# A minibinder against a Vibrio NAD-dependent epimerase/dehydratase family protein

Target sequence: MKKVLVLGASGYVGSQLLPLLLEQGYQVTAAARHIDYLKARTEPHENLSLEYLDLADQVATQALVPDFDLIFFLVHGCSGIVN

Starting binder sequence: QKIAKFSEESPSESPEAQAELEFALKLLLKIFEEEEEEEEEEGEIEVAVIVRIGPGEYALLYITITQ

The target is an NAD-dependent epimerase/dehydratase family protein from an unclassified Vibrio, or possibly one domain of it. Its site combines a helical surface, including target Y12, V13, L17 and L20, with a hydrophobic strand running from target L70 to F73. The 67-residue binder lays helix 1 across both and pairs strand 2 with the target strand through backbone hydrogen bonds.

All structures and binding outcomes here are computed, and none is measured. Residues belong to the binder unless marked as the target's. Each design is made from and compared with the working design, the best one so far.

## Strands 2 and 3

E46R, in strand 2, leaves predicted binding unchanged. Either residue forms a backbone hydrogen bond with target V75, which may explain why the charge reversal is tolerated. E44 gains a backbone bond to target G77, but the starting sequence remains the working design.

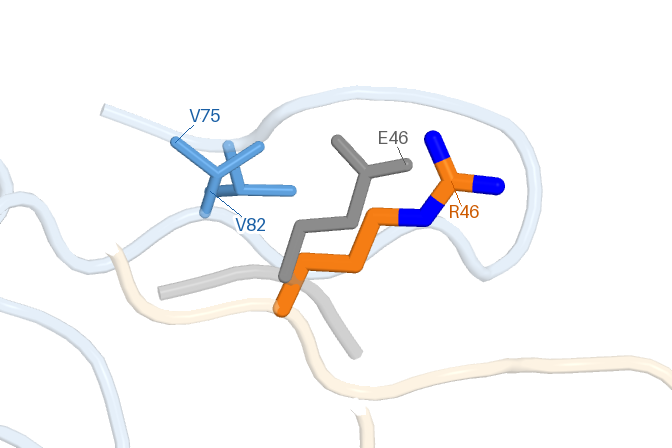
E46R beside target V75 and V82, with the old side chain in gray, the new one in orange and target residues in blue. The close-ups each come from a single predicted structure, whose polar contacts are dashed; only those that persist from model to model count as bonds in the text.

The same reversal earlier in the strand, E44R, also makes no appreciable difference to predicted binding and is not kept. E44 has no stable target contact, whereas R44 bonds to target G77 through the backbone, an interaction that does not require arginine.

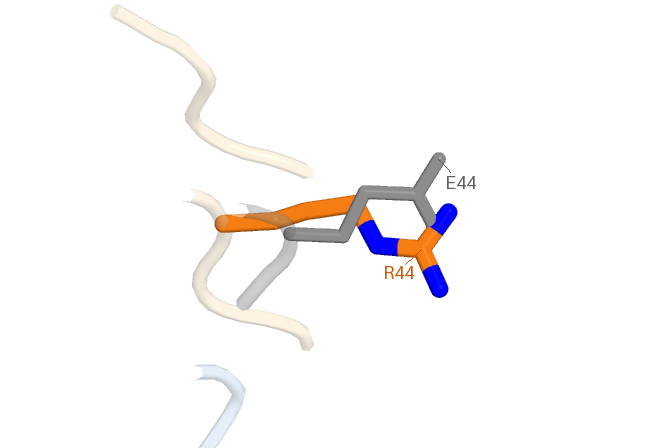
E44R, with no target residue near enough to be drawn.

Y62G, in strand 3, is predicted to bind worse and is discarded. Neither residue holds a lasting target contact, so the contacts do not explain the loss. Glycine favors strands poorly and may destabilize the binder's own sheet.

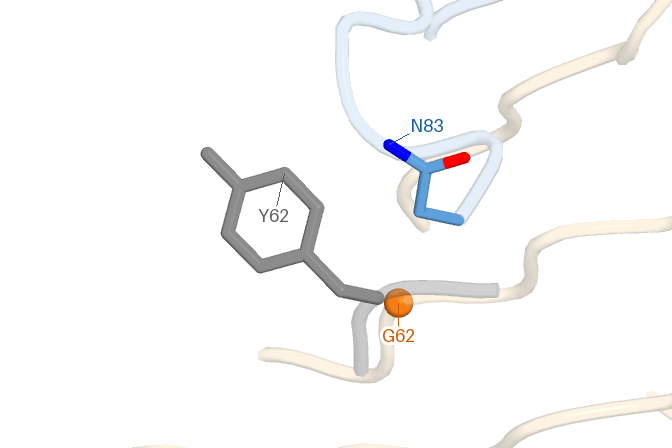
Y62G near target N83.

## Helix 1 and the paired strands

With I31G in helix 1 and R52A in strand 2, predicted binding is greatly reduced. In the working design, I31 rests against target Q16, L17 and L20, while R52 lies against target D69 and bonds to its backbone. The variant cannot be placed reliably on the target and is dropped. Losing isoleucine's hydrophobic surface is a plausible cause, but the edits are not separated.

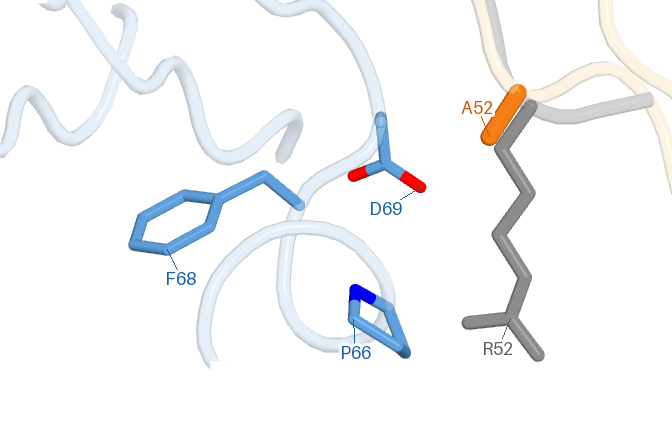
R52A with target P66, F68 and D69.

A design combining L28V in helix 1 with V51R in strand 2 is expected to be a much weaker binder and is set aside. Beforehand, L28 contacts target F72, and V51 grazes target D69 and L70. Afterward, the binding geometry is uncertain. Valine's lower helix propensity or a charge near hydrophobic side chains could be responsible.

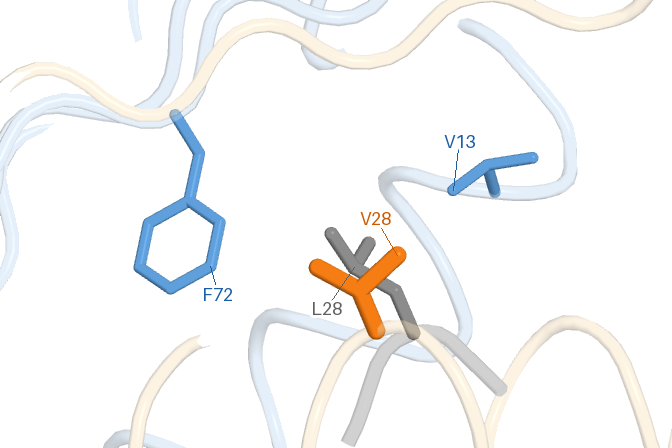
L28V with target V13 and F72.

F23L, in helix 1, leaves predicted binding about level and is not retained. Leucine meets target Q24 and Y26 as phenylalanine does, suggesting that a ring is unnecessary here, although L27 loses contact with target L17.

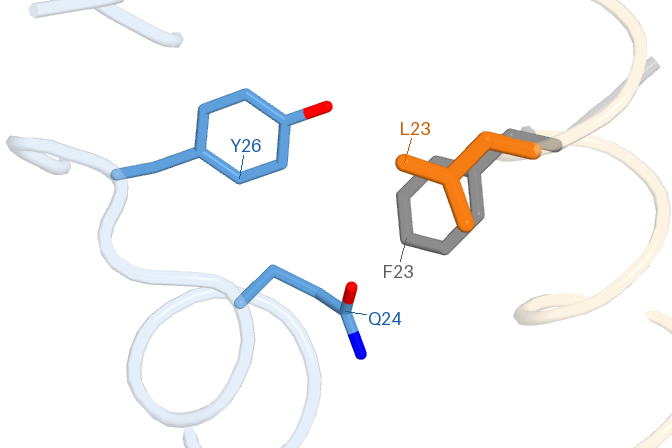
F23L with target Q24 and Y26.

The helix 1 pair L27K and I31V is predicted to bind far worse and is rejected. Both original residues cover target L17 and L20, with I31 also reaching target Q16, and no dependable arrangement emerges for the variant. A charge facing these leucines and a shorter side chain beside it probably suit the patch poorly, though their shares are unknown.

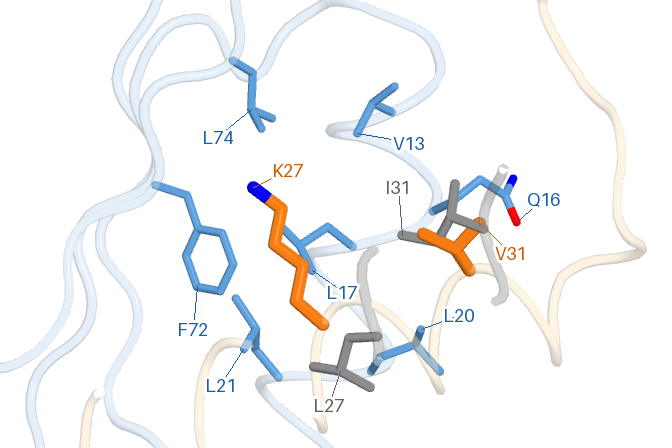
L27K and I31V, overlaid on the working design's pose, with target V13, Q16, L17, L20, L21, F72 and L74.

A24L alone sharply reduces predicted binding, so alanine stays. A24 sits on helix 1 against target F72, while the leucine variant has no well-defined position on the target. The likely inference is that the helix approaches the ring too closely to admit a large side chain.

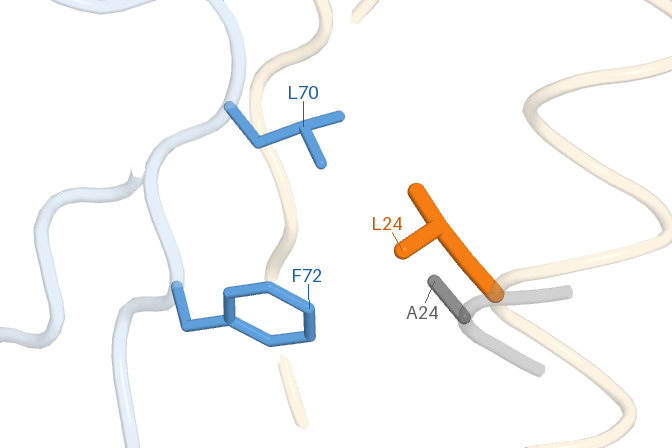
A24L with target L70 and F72.

## Around target Y12, V13 and the adjacent strand

Predicted binding is unchanged by E34H in helix 1 together with E44Q in strand 2. Position 34 only brushes target Y12 before and after, and position 44 holds no persistent contact in either form. These negative charges appear dispensable, and neither edit is carried forward.

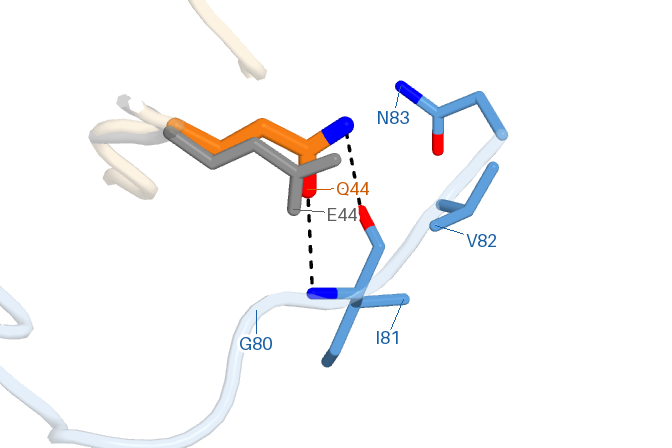
E44Q near target G80, I81, V82 and N83.

L28F, in helix 1, is expected to give a weaker binder and is not kept. Phenylalanine retains leucine's contact with target F72 and adds target L17 and L74, but F32 loses target V13. The larger ring may disturb neighboring packing even as it touches more of the target.

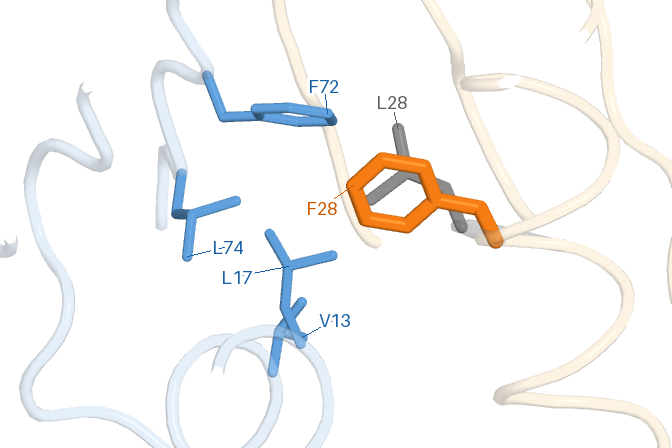
L28F with target V13, L17, F72 and L74.

I45V, in strand 2, has essentially no effect on predicted binding. I45 has no consistent contact, valine comes just within reach of target V13 and H76, and A48 stops packing against target F73. The working design is still the starting sequence.

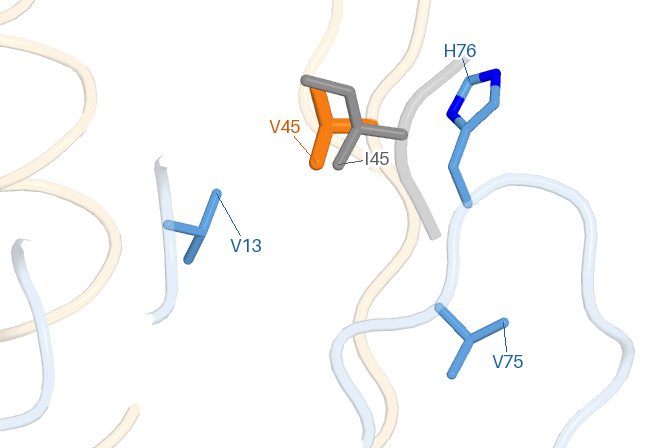
I45V with target V13, V75 and H76.

With E35M in the loop after helix 1 and I50A in strand 2, predicted binding is greatly improved, and this becomes the working design. Methionine replaces glutamate against target Y12, where an uncharged, sulfur-containing side chain plausibly suits the aromatic ring better. A50 preserves the backbone bond to target I71 and the contacts with target I71 and F73.

Elsewhere, I31 takes over target V13 from F32, E46 gains a hydrogen bond to target H76, and Y58 reaches target I71. The smaller residue at 50 may let the sheet settle closer, but neither edit can be credited alone.

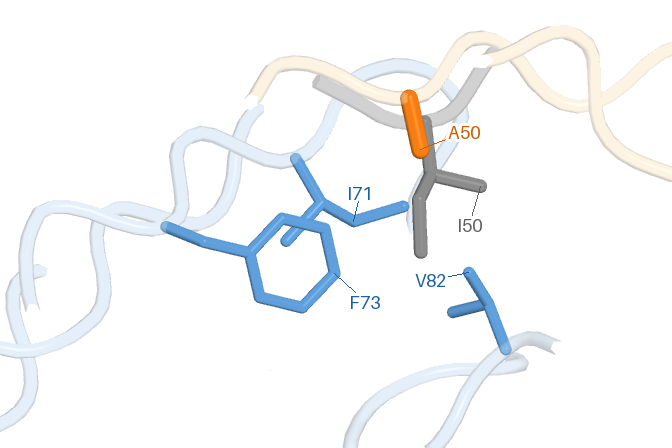
I50A with target I71, F73 and V82.

## Helix 1 and the flanking loops and strands

A24S in helix 1 with Y58F in strand 3 is predicted to bind worse, and both are discarded. S24 still meets target F72, while F58 keeps target V65 and I71 but loses target V82. E20 also loses its packing and salt bridge with target K2, and A50 its packing with target I71. A hydroxyl added beside a hydrophobic ring or one removed from tyrosine could underlie the decline.

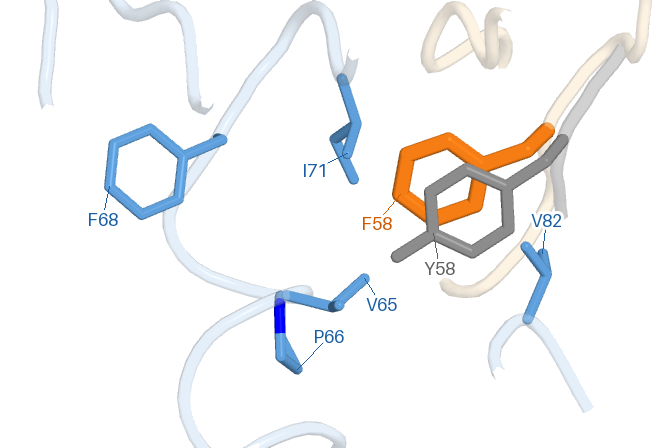
Y58F with target V65, P66, F68, I71 and V82.

Combining F23L with the loop edit E36P improves predicted binding, and both enter the working design. L23 keeps target Q24 and Y26, and P36 rests on target Y12, whereas E36 has no stable contact. E20 now lies against target Y26 and L70, F32 regains target V13, and Y62 loses target S79. F23L alone is neutral in the starting sequence, which points toward proline, perhaps through stiffening the loop against the ring. The background differs, however, so this is tentative.

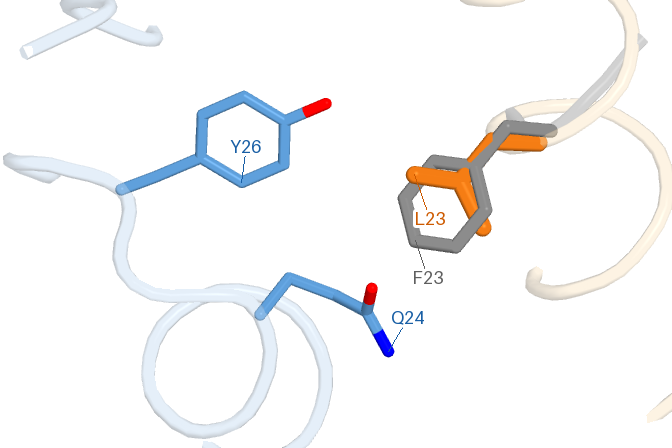
F23L with target Q24 and Y26.

E9P in strand 1 and E39K in the loop after helix 1 reduce predicted binding and are not adopted. Position 9 loses its marginal contact with target N83, while K39 touches target Y12 as E39 does. L27 separates from target L17, and L60 from target V82. Proline may distort the strand, or the charge reversal may shift the loop.

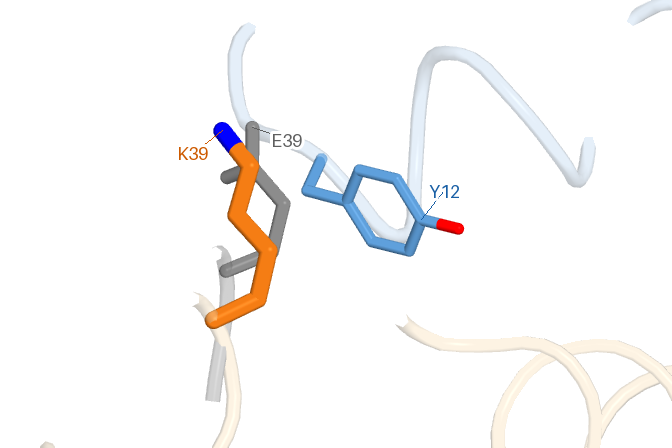
E39K beside target Y12.

The design carrying L28H in helix 1 and V51A in strand 2 is predicted to bind about as well as the working design, which stays in place. H28 maintains the contact with target F72, and A51, like valine, only skims target D69 and L70. K30 gains target L20, V49 gains target L70, and R52 bonds to the backbone of target F68. These gains may offset E20's loss of target Y26 and L70.

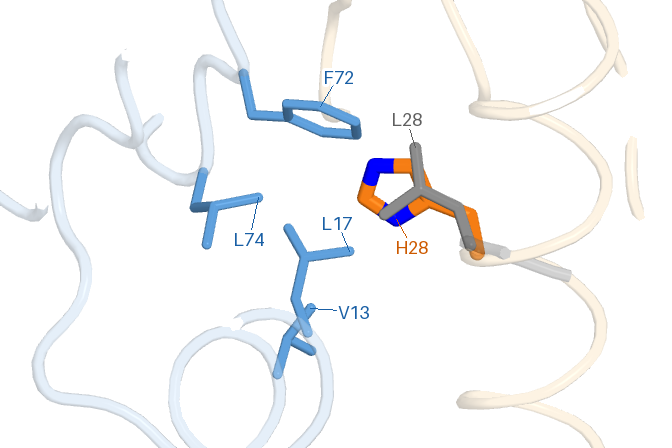
L28H with target V13, L17, F72 and L74.

S10N, in the loop after strand 1, is expected to give a stronger binder and is kept. Neither serine nor asparagine contacts the target steadily, but V49 gains target L70 and Y62 recovers target S79. The effect is presumably indirect, and the contacts do not reveal how it arises.

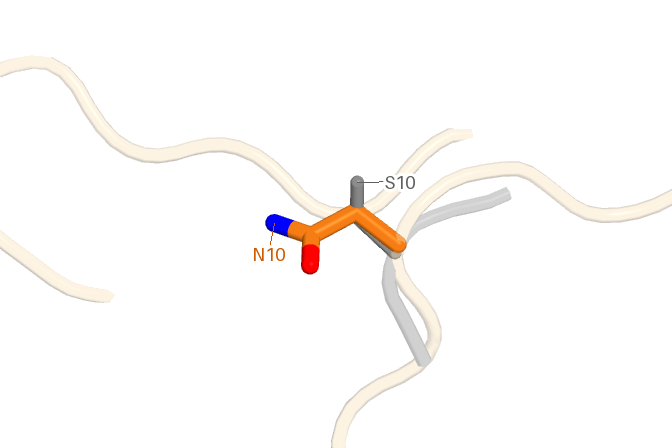
S10N, with no target residue near enough to be drawn.

## The whole interface

The best design carries S10N, F23L, E35M, E36P and I50A. It is predicted to bind far better than the starting sequence, and its interface is modelled with confidence.

Final binder sequence: QKIAKFSEENPSESPEAQAELELALKLLLKIFEEMPEEEEEEGEIEVAVAVRIGPGEYALLYITITQ

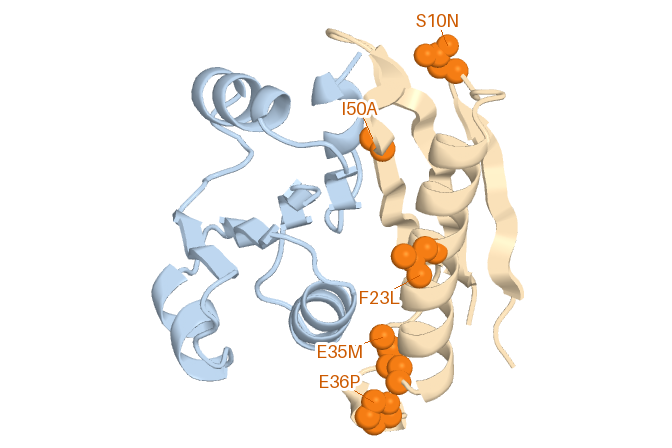
The final complex, with the target in pale blue, the binder in pale orange and side chains that differ from the start as orange spheres.

The predictions favor a hydrophobic helix face, with L27, I31 and F32 covering the patch around target V13, L17 and L20, and with A24 and L28 against target F72. Position 24 does best with a small alanine. Position 23 accepts leucine or phenylalanine, and position 28 tolerates histidine, at least alongside V51A. At one end of this face, acidic E20 pairs with target K2. At the other, the favored designs place nonpolar M35 and P36 against target Y12.

Along strand 2, the favored arrangement has backbone bonds from A48, A50 and R52 to target F73, I71 and D69, with small side chains at 48 and 50 and hydrophobic V47 and V49 beside them. Strand 3 adds Y58 and L60 against target V82, and Y62 against target S79.

The predictions disfavor leucine at 24, phenylalanine at 28 and glycine at 62. Paired edits also caution, less specifically, against positive charge at 27 or 51, a shortened side chain at 31, and the combinations A24S with Y58F and E9P with E39K. Reversing the charge at 44 or 46 brings no predicted benefit.